The surface that the binder covers on its target, a response regulatory domain-containing protein from unclassified Candidatus Omnitrophota, runs from a helix bearing aromatic and aliphatic side chains, across a strand edge, to a loop and a second, charged helix. The binder is a nanobody, numbered sequentially rather than by an antibody scheme. All structures here, and all verdicts on whether a change strengthens, weakens or maintains binding, come from computation rather than measurement.

Target sequence: MAKILLVDDDVEFGIAFSKILKSEGHKPAVALNTAEGLKTLGKEKFDIIFADLSMPGENGLVLLEKSKKGFPDIPVVMITAFGDWDVYAKAIEKGAVKFVNKPVKKEEIVQIIKDVLAP

Starting nanobody: QVQLQESGGGLVQAGGSLRLSCAASGHTSRIRLVGWFRQAPGKEREFVGAIRWIDNRTSYADSVKDRFTISRDNAKNTVYLEMNNLKPEDTAVYYCAALVVIGSYGDSETFQVYWGQGTQVTVSS

Modelled complex:
């Protein structure tokens, strides 16, 4: 049982992601942009953040930077549509440690959560 | 799964040159990207440059473009940062980081970032 925040502007992906997490006994919350994500982080405790790196206007990188500064104990998994190295380098610079490419599979989400939360 | 060891740092006069090494060991066939980063005292960590594993394409931060060169020795699993015309503002701890595939499922891959311990570069004026 983990409380998981997804920050992604893709509404359909958020719905699918939430269904997968609920089916695995987790508690999802979805924010459609960085501002919503940061507000949610201020109101609730989370075990993992999944953040979409491809959101417009470097929204994913801003979310990553601010969450690392404000909530350094919460691991952030970056989701990306492509493996453009410029994007990876910027996220690594800001403290990203793990990435997953879309389309993300159920089994992959389950494994990432297990790995991130393992002692 | 991948360990990185930087070496080659030291003290150098402005205008001088240094070559840093990042030796990779472990599951090195899974590396997709190696980057150099630096952090000066009291400053945020900043990107310096990177090399893409599939085709050895390089990219650099504007501040070091034309002065720094990244190359790779595939046989030794080592990435180099050649730093020329060094300036006092290049003084920092230099880190290498690797983006490594740790899982695959269909066409989706999961990546982990691994960091070296850092090596100090000091450029005197």
């Amino acid at each position: 049982m983990a409380k998981i925040l997804l920050v992604d502007d893709d509404v359909e992906f958020g719905i699918a992601f939430s269904k997968i997490l609920k089916s695995e006994g987790h508690k999802p919350a979805v924010a459609l942009n960085t501002a919503e994500g940061l507000k949610t982080l201020g109101k609730e405790k989370f075990d993992i953040i999944f953040a979409d790196l491809s959101m417009p206007g470097e929204n994913g990188l801003v979310l990553l930077e601010k969450s690392k500064k404000g909530f350094p104990d919460i691991p952030v998994v970056m989701i990306t549509a492509f493996g453009d190295w410029d994007v990876y380098a910027k996220a690594i610079e800001k403290g990203a440690v793990k990435f997953v490419n879309k389309p993300v599979k159920k089994e992959e989400i389950v494994q990432i959560i297990k790995d991130v939360l393992a002692p | 799964q991948v360990q990185l060891q930087e070496s080659g740092g030291g003290l150098v006069q402005a205008g001088g040159s240094l070559r840093l090494s990042c030796a990779a060991s472990g599951h090195t066939s899974r590396i997709r990207l190696v980057g150099w980063f630096r952090q000066a005292p009291g400053k945020e960590r900043e990107f310096v440059g990177a090399i893409r594993w599939i085709d050895n394409r390089t990219s650099y931060a504007d501040s070091v473009k034309d002065r720094f060169t990244i190359s790779r020795d595939n046989a030794k699993n080592t990435v180099y940062l050649e730093m020329n015309n060094l300036k006092p503002e290049d003084t920092a701890v230099y880190y290498c980081a690797a983006l490594v595939v740790i899982g695959s499922y269909g066409d989706s891959e999961t990546f982990q970032v691994y960091w070296g311990q850092g090596t100090q570069v000091t450029v005197s004026s």

Initially, the binder's CDR1, CDR2 and framework cover the helix carrying target Trp85 and Ile92, while CDR3 pairs with the strand around target Phe99 and reaches target Glu108. Each candidate is compared with the parent sequence, the best design up to that point.

## Candidate 1

The CDR3 change p.Ser108Arg is predicted to impair binding severely. Serine hydrogen-bonds to target Glu108 and the Asn101 backbone. Arginine forms a salt bridge with that glutamate but lies near target Lys105, and binder Thr110 loses its bond to Glu108. Bulk and charge repulsion probably outweigh the new pairing.

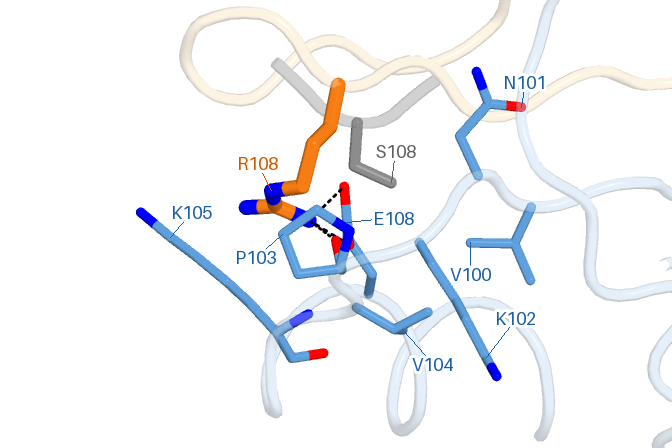
Binder p.Ser108Arg near target Lys105 and Glu108, with the old side chain gray, the new one orange and target residues blue. Each close-up shows one of several predicted models, with close polar atoms joined by dashes; the description keeps to bonds found in a majority of the models.

## Candidate 2

In CDR3, p.Gly103Ser is expected to enhance affinity. Glycine has no steady contact, whereas serine hydrogen-bonds to target Glu108, plausibly anchoring the loop. Binder Ser108 also trades its earlier bonds for one to the target Lys105 backbone. This candidate becomes the parent sequence.

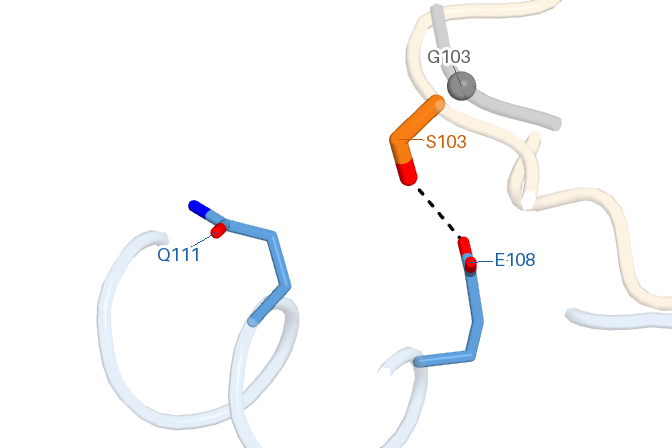
Binder p.Gly103Ser with target Glu108 and Gln111.

## Candidate 3

At the same position, p.Ser103Tyr is predicted to be tolerated, without clear gain. Tyrosine gives up the bond to target Glu108 but reaches Gln111 and Asp115 further along that helix, apparently an even exchange. Serine is retained.

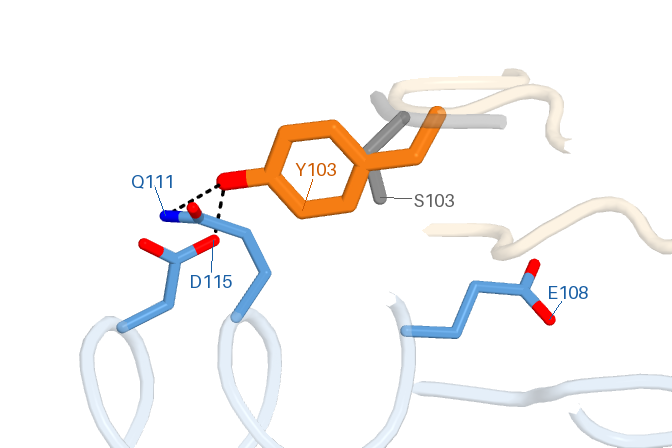
Binder p.Ser103Tyr with target Glu108, Gln111 and Asp115.

## Candidate 4

Combining CDR2 and CDR3 changes, p.Ala50Trp/p.Leu99Phe is expected to leave affinity about unchanged. Alanine only grazes target Trp85; tryptophan rests against it and hydrogen-bonds to Asp86. Phenylalanine adds Trp85 to leucine's target partners, Tyr88 and Phe99. These contacts do not explain the lack of gain, and neither change is kept.

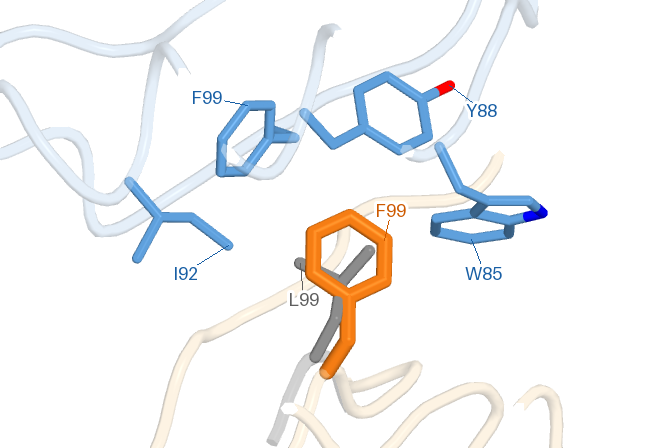
Binder p.Leu99Phe among target Trp85, Tyr88, Ile92 and Phe99.

## Candidate 5

The pair p.Leu33Phe/p.Tyr105Phe is predicted to stabilize the complex. In CDR1, leucine touches target Trp85, while the larger phenylalanine also reaches Tyr88 and Ile92. In CDR3, position 105 keeps its contacts with target Glu107 and Glu108 without the hydroxyl. Fuller hydrophobic coverage is a plausible cause, though neither change is tested alone. Both enter the parent sequence.

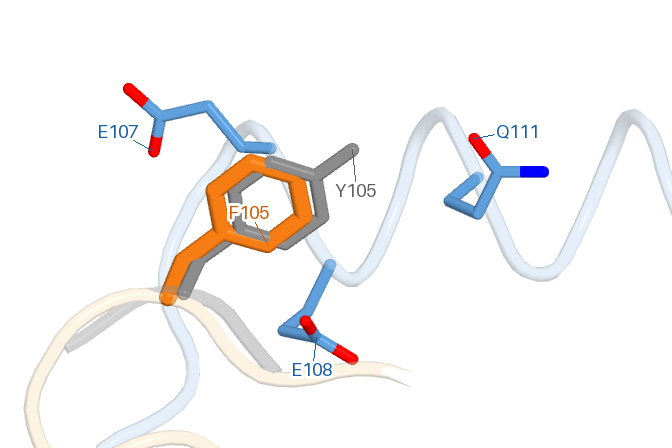
Binder p.Tyr105Phe beside target Glu107, Glu108 and Gln111.

## Candidate 6

Within CDR3, p.Glu109Lys/p.Phe111Pro is predicted to be highly damaging. The parent residues pair backbone to backbone with target Asn101 and Phe99, respectively. No reliable binding pose emerges for the variant. Proline lacks an amide hydrogen and could break the strand pairing, but lysine may also contribute.

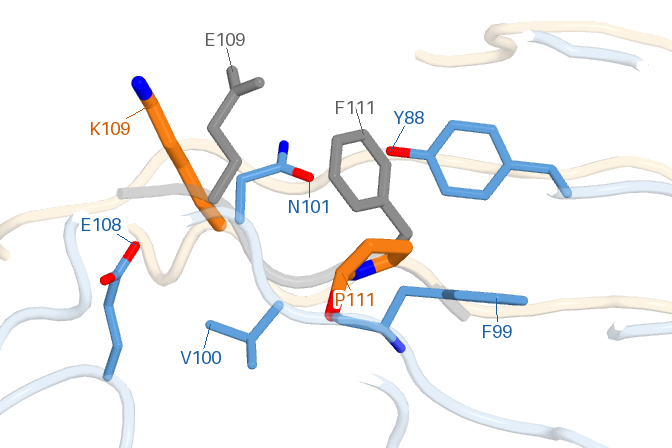
Binder p.Glu109Lys/p.Phe111Pro with target Tyr88, Phe99 and Asn101.

## Candidate 7

Binding is predicted to improve with p.Ser59Trp/p.Glu109Asn. In CDR2, tryptophan loses serine's hydrogen bond to target Asp86 but lies against both Trp85 and Asp86. Asparagine preserves the backbone pairing with target Asn101 and adds a side-chain bond to it. Binder Arg32 and Leu99 also gain contact with target Trp85. Either change could be responsible, and both are carried forward.

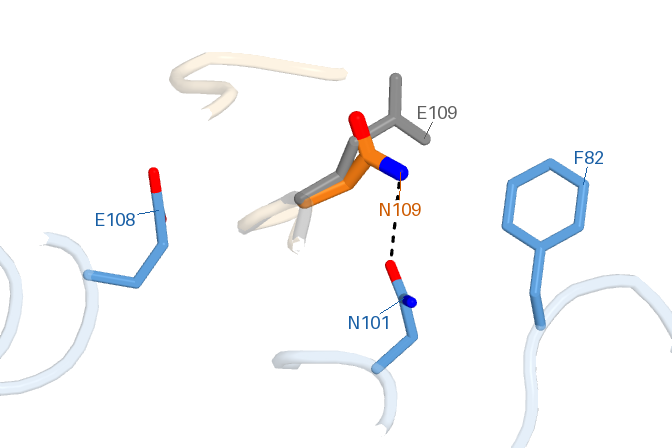
Binder p.Glu109Asn with target Phe82, Asn101 and Glu108.

## Candidate 8

The CDR3 pair p.Leu99Asp/p.Thr110Asp is expected to reduce affinity sharply. Leucine sits among target Trp85, Tyr88 and Phe99, while threonine touches Lys98 and Ile112 and hydrogen-bonds to Glu108. The variant cannot be placed with confidence. Burying a carboxylate among aromatic rings, or setting one beside glutamate, could each be costly.

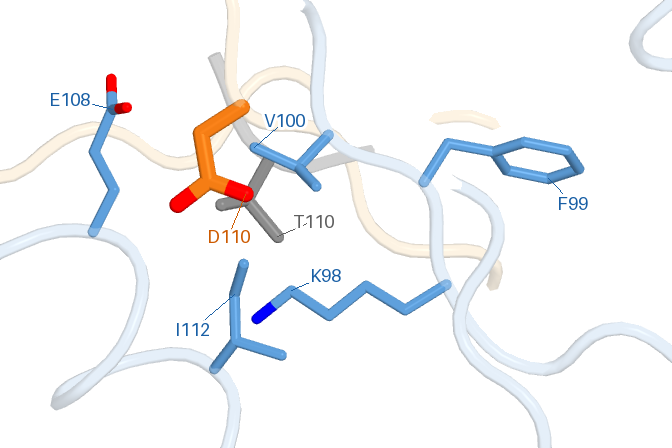
Binder p.Thr110Asp near target Lys98, Glu108 and Ile112.

## Candidate 9

With p.Phe33Lys/p.Leu99Ala, the complex is predicted to be greatly destabilized. Lysine bonds to the target Gly83 backbone but loses phenylalanine's contacts with Ala89 and Ile92. Alanine retains target Trp85 while losing Tyr88 and Phe99. Together they probably leave the hydrophobic patch poorly filled.

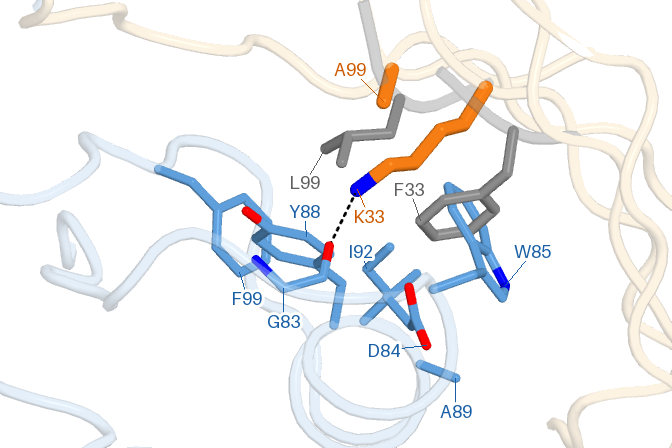
Binder p.Phe33Lys/p.Leu99Ala with target Gly83, Trp85, Tyr88, Ile92 and Phe99.

## Candidate 10

The changes p.Ser108Asn/p.Phe111Tyr are predicted to be harmful. Asparagine keeps serine's bond to the target Pro103 backbone but loses the one to Lys105. Tyrosine maintains the strand pairing, yet no longer touches target Phe82 or Asn101. Binder Ser103 also releases target Glu108. Either larger side chain may fit less well.

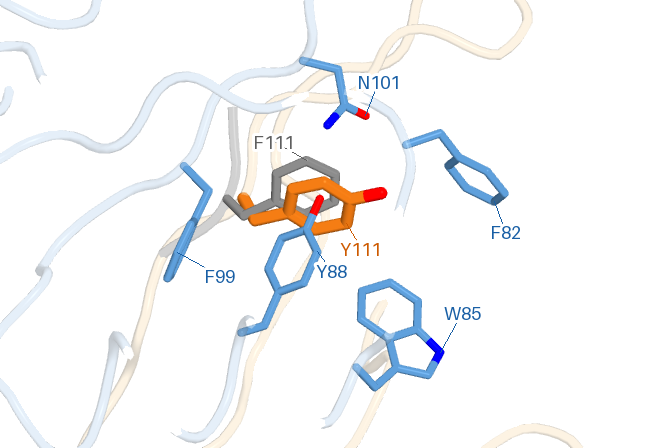
Binder p.Phe111Tyr among target Phe82, Trp85, Tyr88, Phe99 and Asn101.

## Candidate 11

A large drop in affinity is expected from p.Trp59Ile/p.Ser103Val. Isoleucine still touches target Trp85 and Asp86, but binder Arg32 and Leu99 lose contact with Trp85. Valine cannot reproduce serine's bond to target Glu108 and finds no steady partner. Glycine's disadvantage at position 103 suggests that this loss contributes.

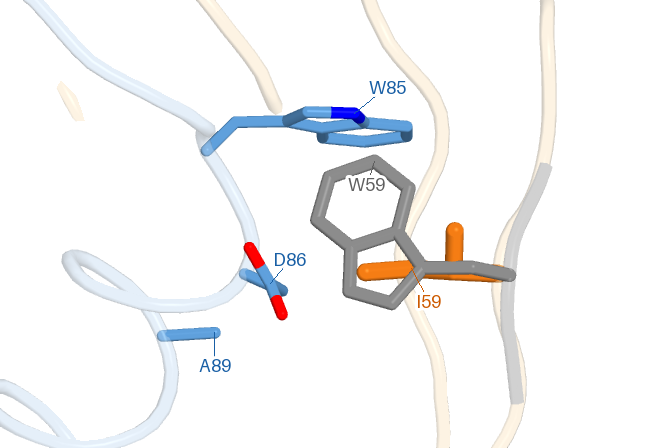
Binder p.Trp59Ile beside target Trp85, Asp86 and Ala89.

## Candidate 12

The combination p.Ser103Glu/p.Ser108Ala is predicted to be very harmful. Glutamate loses the bond to target Glu108 and sits near the similarly charged Asp115. Alanine forfeits the bonds to the target Pro103 and Lys105 backbone, leaving only glancing contact. Repulsion and the missing hydroxyls may both matter.

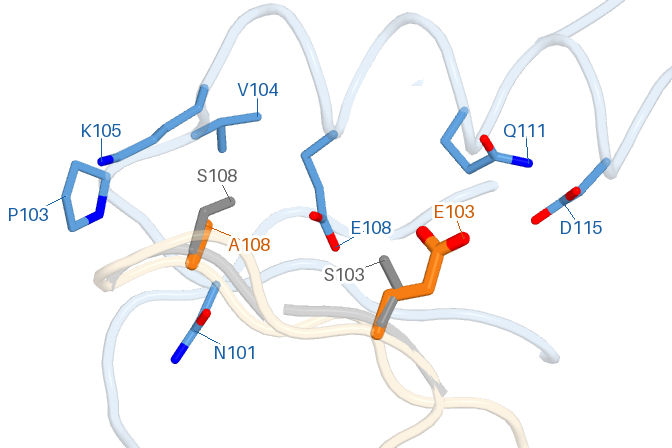
Binder p.Ser103Glu/p.Ser108Ala with target Pro103, Lys105, Glu108 and Asp115.

## Candidate 13

Introducing p.Ser108Val/p.Asn109Thr is predicted to impair binding strongly. Valine touches target Lys105 and Glu108 but lacks serine's hydrogen bonds to the loop. Threonine keeps the backbone pairing with target Asn101 while losing the side-chain bond. Nonpolar contact seems a poor substitute for these polar links.

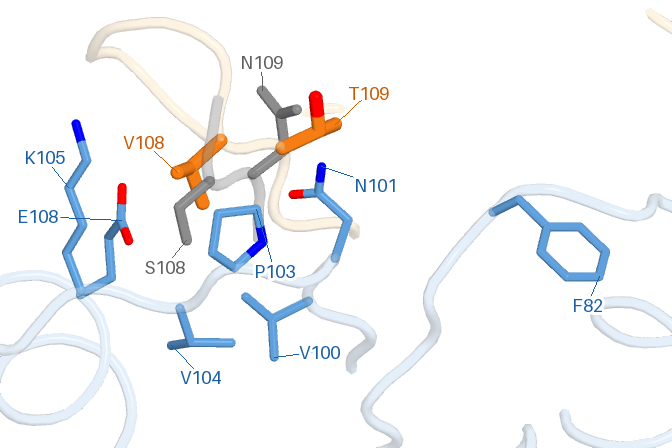
Binder p.Ser108Val/p.Asn109Thr with target Asn101, Pro103, Lys105 and Glu108.

## Candidate 14

In CDR3, p.Asp107Leu/p.Ser108Asn is expected to reduce affinity greatly. Aspartate touches target Pro103 and bonds through its backbone to Asn101; leucine instead lies against Lys105 and Glu108. Asparagine holds none of serine's contacts steadily, and binder Ser103 loses its bond to target Glu108, suggesting a rearranged loop.

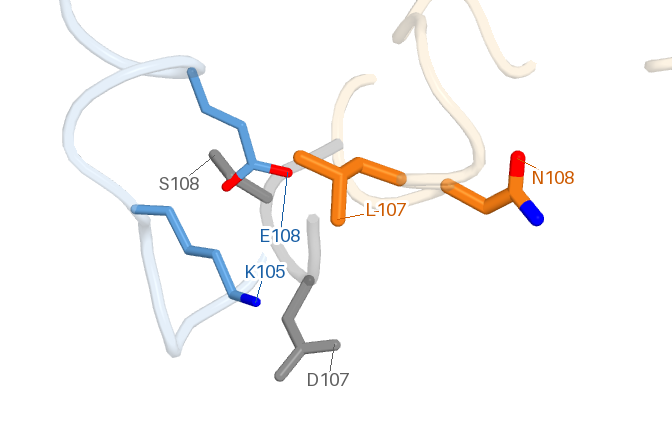
Binder p.Asp107Leu/p.Ser108Asn near target Lys105 and Glu108, with the old binder overlaid on the new pose.

## Candidate 15

The single CDR3 change p.Ser104Pro is predicted to destabilize the complex severely. Serine's backbone hydrogen-bonds to target Glu108, whereas proline merely brushes Gln111, and binder Ser103 loses its own bond to Glu108. Proline's rigid ring and missing amide hydrogen probably disrupt this arrangement.

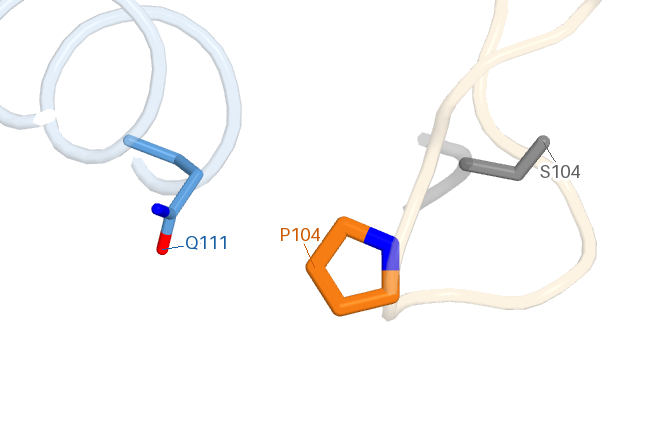
Binder p.Ser104Pro near target Gln111, with the old binder overlaid on the new pose.

## The resulting design

Candidate 7 is the best design overall, carrying p.Leu33Phe/p.Ser59Trp/p.Gly103Ser/p.Tyr105Phe/p.Glu109Asn. Its interface is modelled with confidence, and it is predicted to bind far better than the starting nanobody.

Final sequence: QVQLQESGGGLVQAGGSLRLSCAASGHTSRIRFVGWFRQAPGKEREFVGAIRWIDNRTWYADSVKDRFTISRDNAKNTVYLEMNNLKPEDTAVYYCAALVVISSFGDSNTFQVYWGQGTQVTVSS

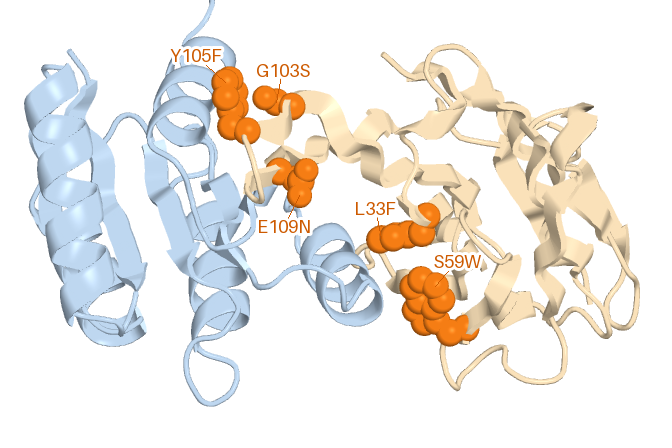
The final complex, with the target pale blue, the binder pale orange and side chains that differ from the start as orange spheres.

The predictions favor hydrophobic coverage of target Trp85, Tyr88, Ile92 and Phe99, supplied by binder Phe33, Trp59, Leu99 and Phe111 with support from the framework. Further bulk at binder positions 50 and 99 brings no evident gain. Along the target strand, they favor intact backbone pairing through binder positions 109, 111 and 113, with Asn109 adding a side-chain bond to target Asn101.

Around target Lys105 and Glu108, they favor small hydrogen-bonding residues, notably binder Ser108, since every candidate replacing it fares worse. Binder position 103 suits a hydroxyl, from either serine or tyrosine. The features to avoid are arginine at binder position 108 and proline at 104 and, on the weaker evidence of paired changes, proline in the paired strand, charged or undersized residues against the aromatic patch, and acidic groups facing target Glu108 or Asp115.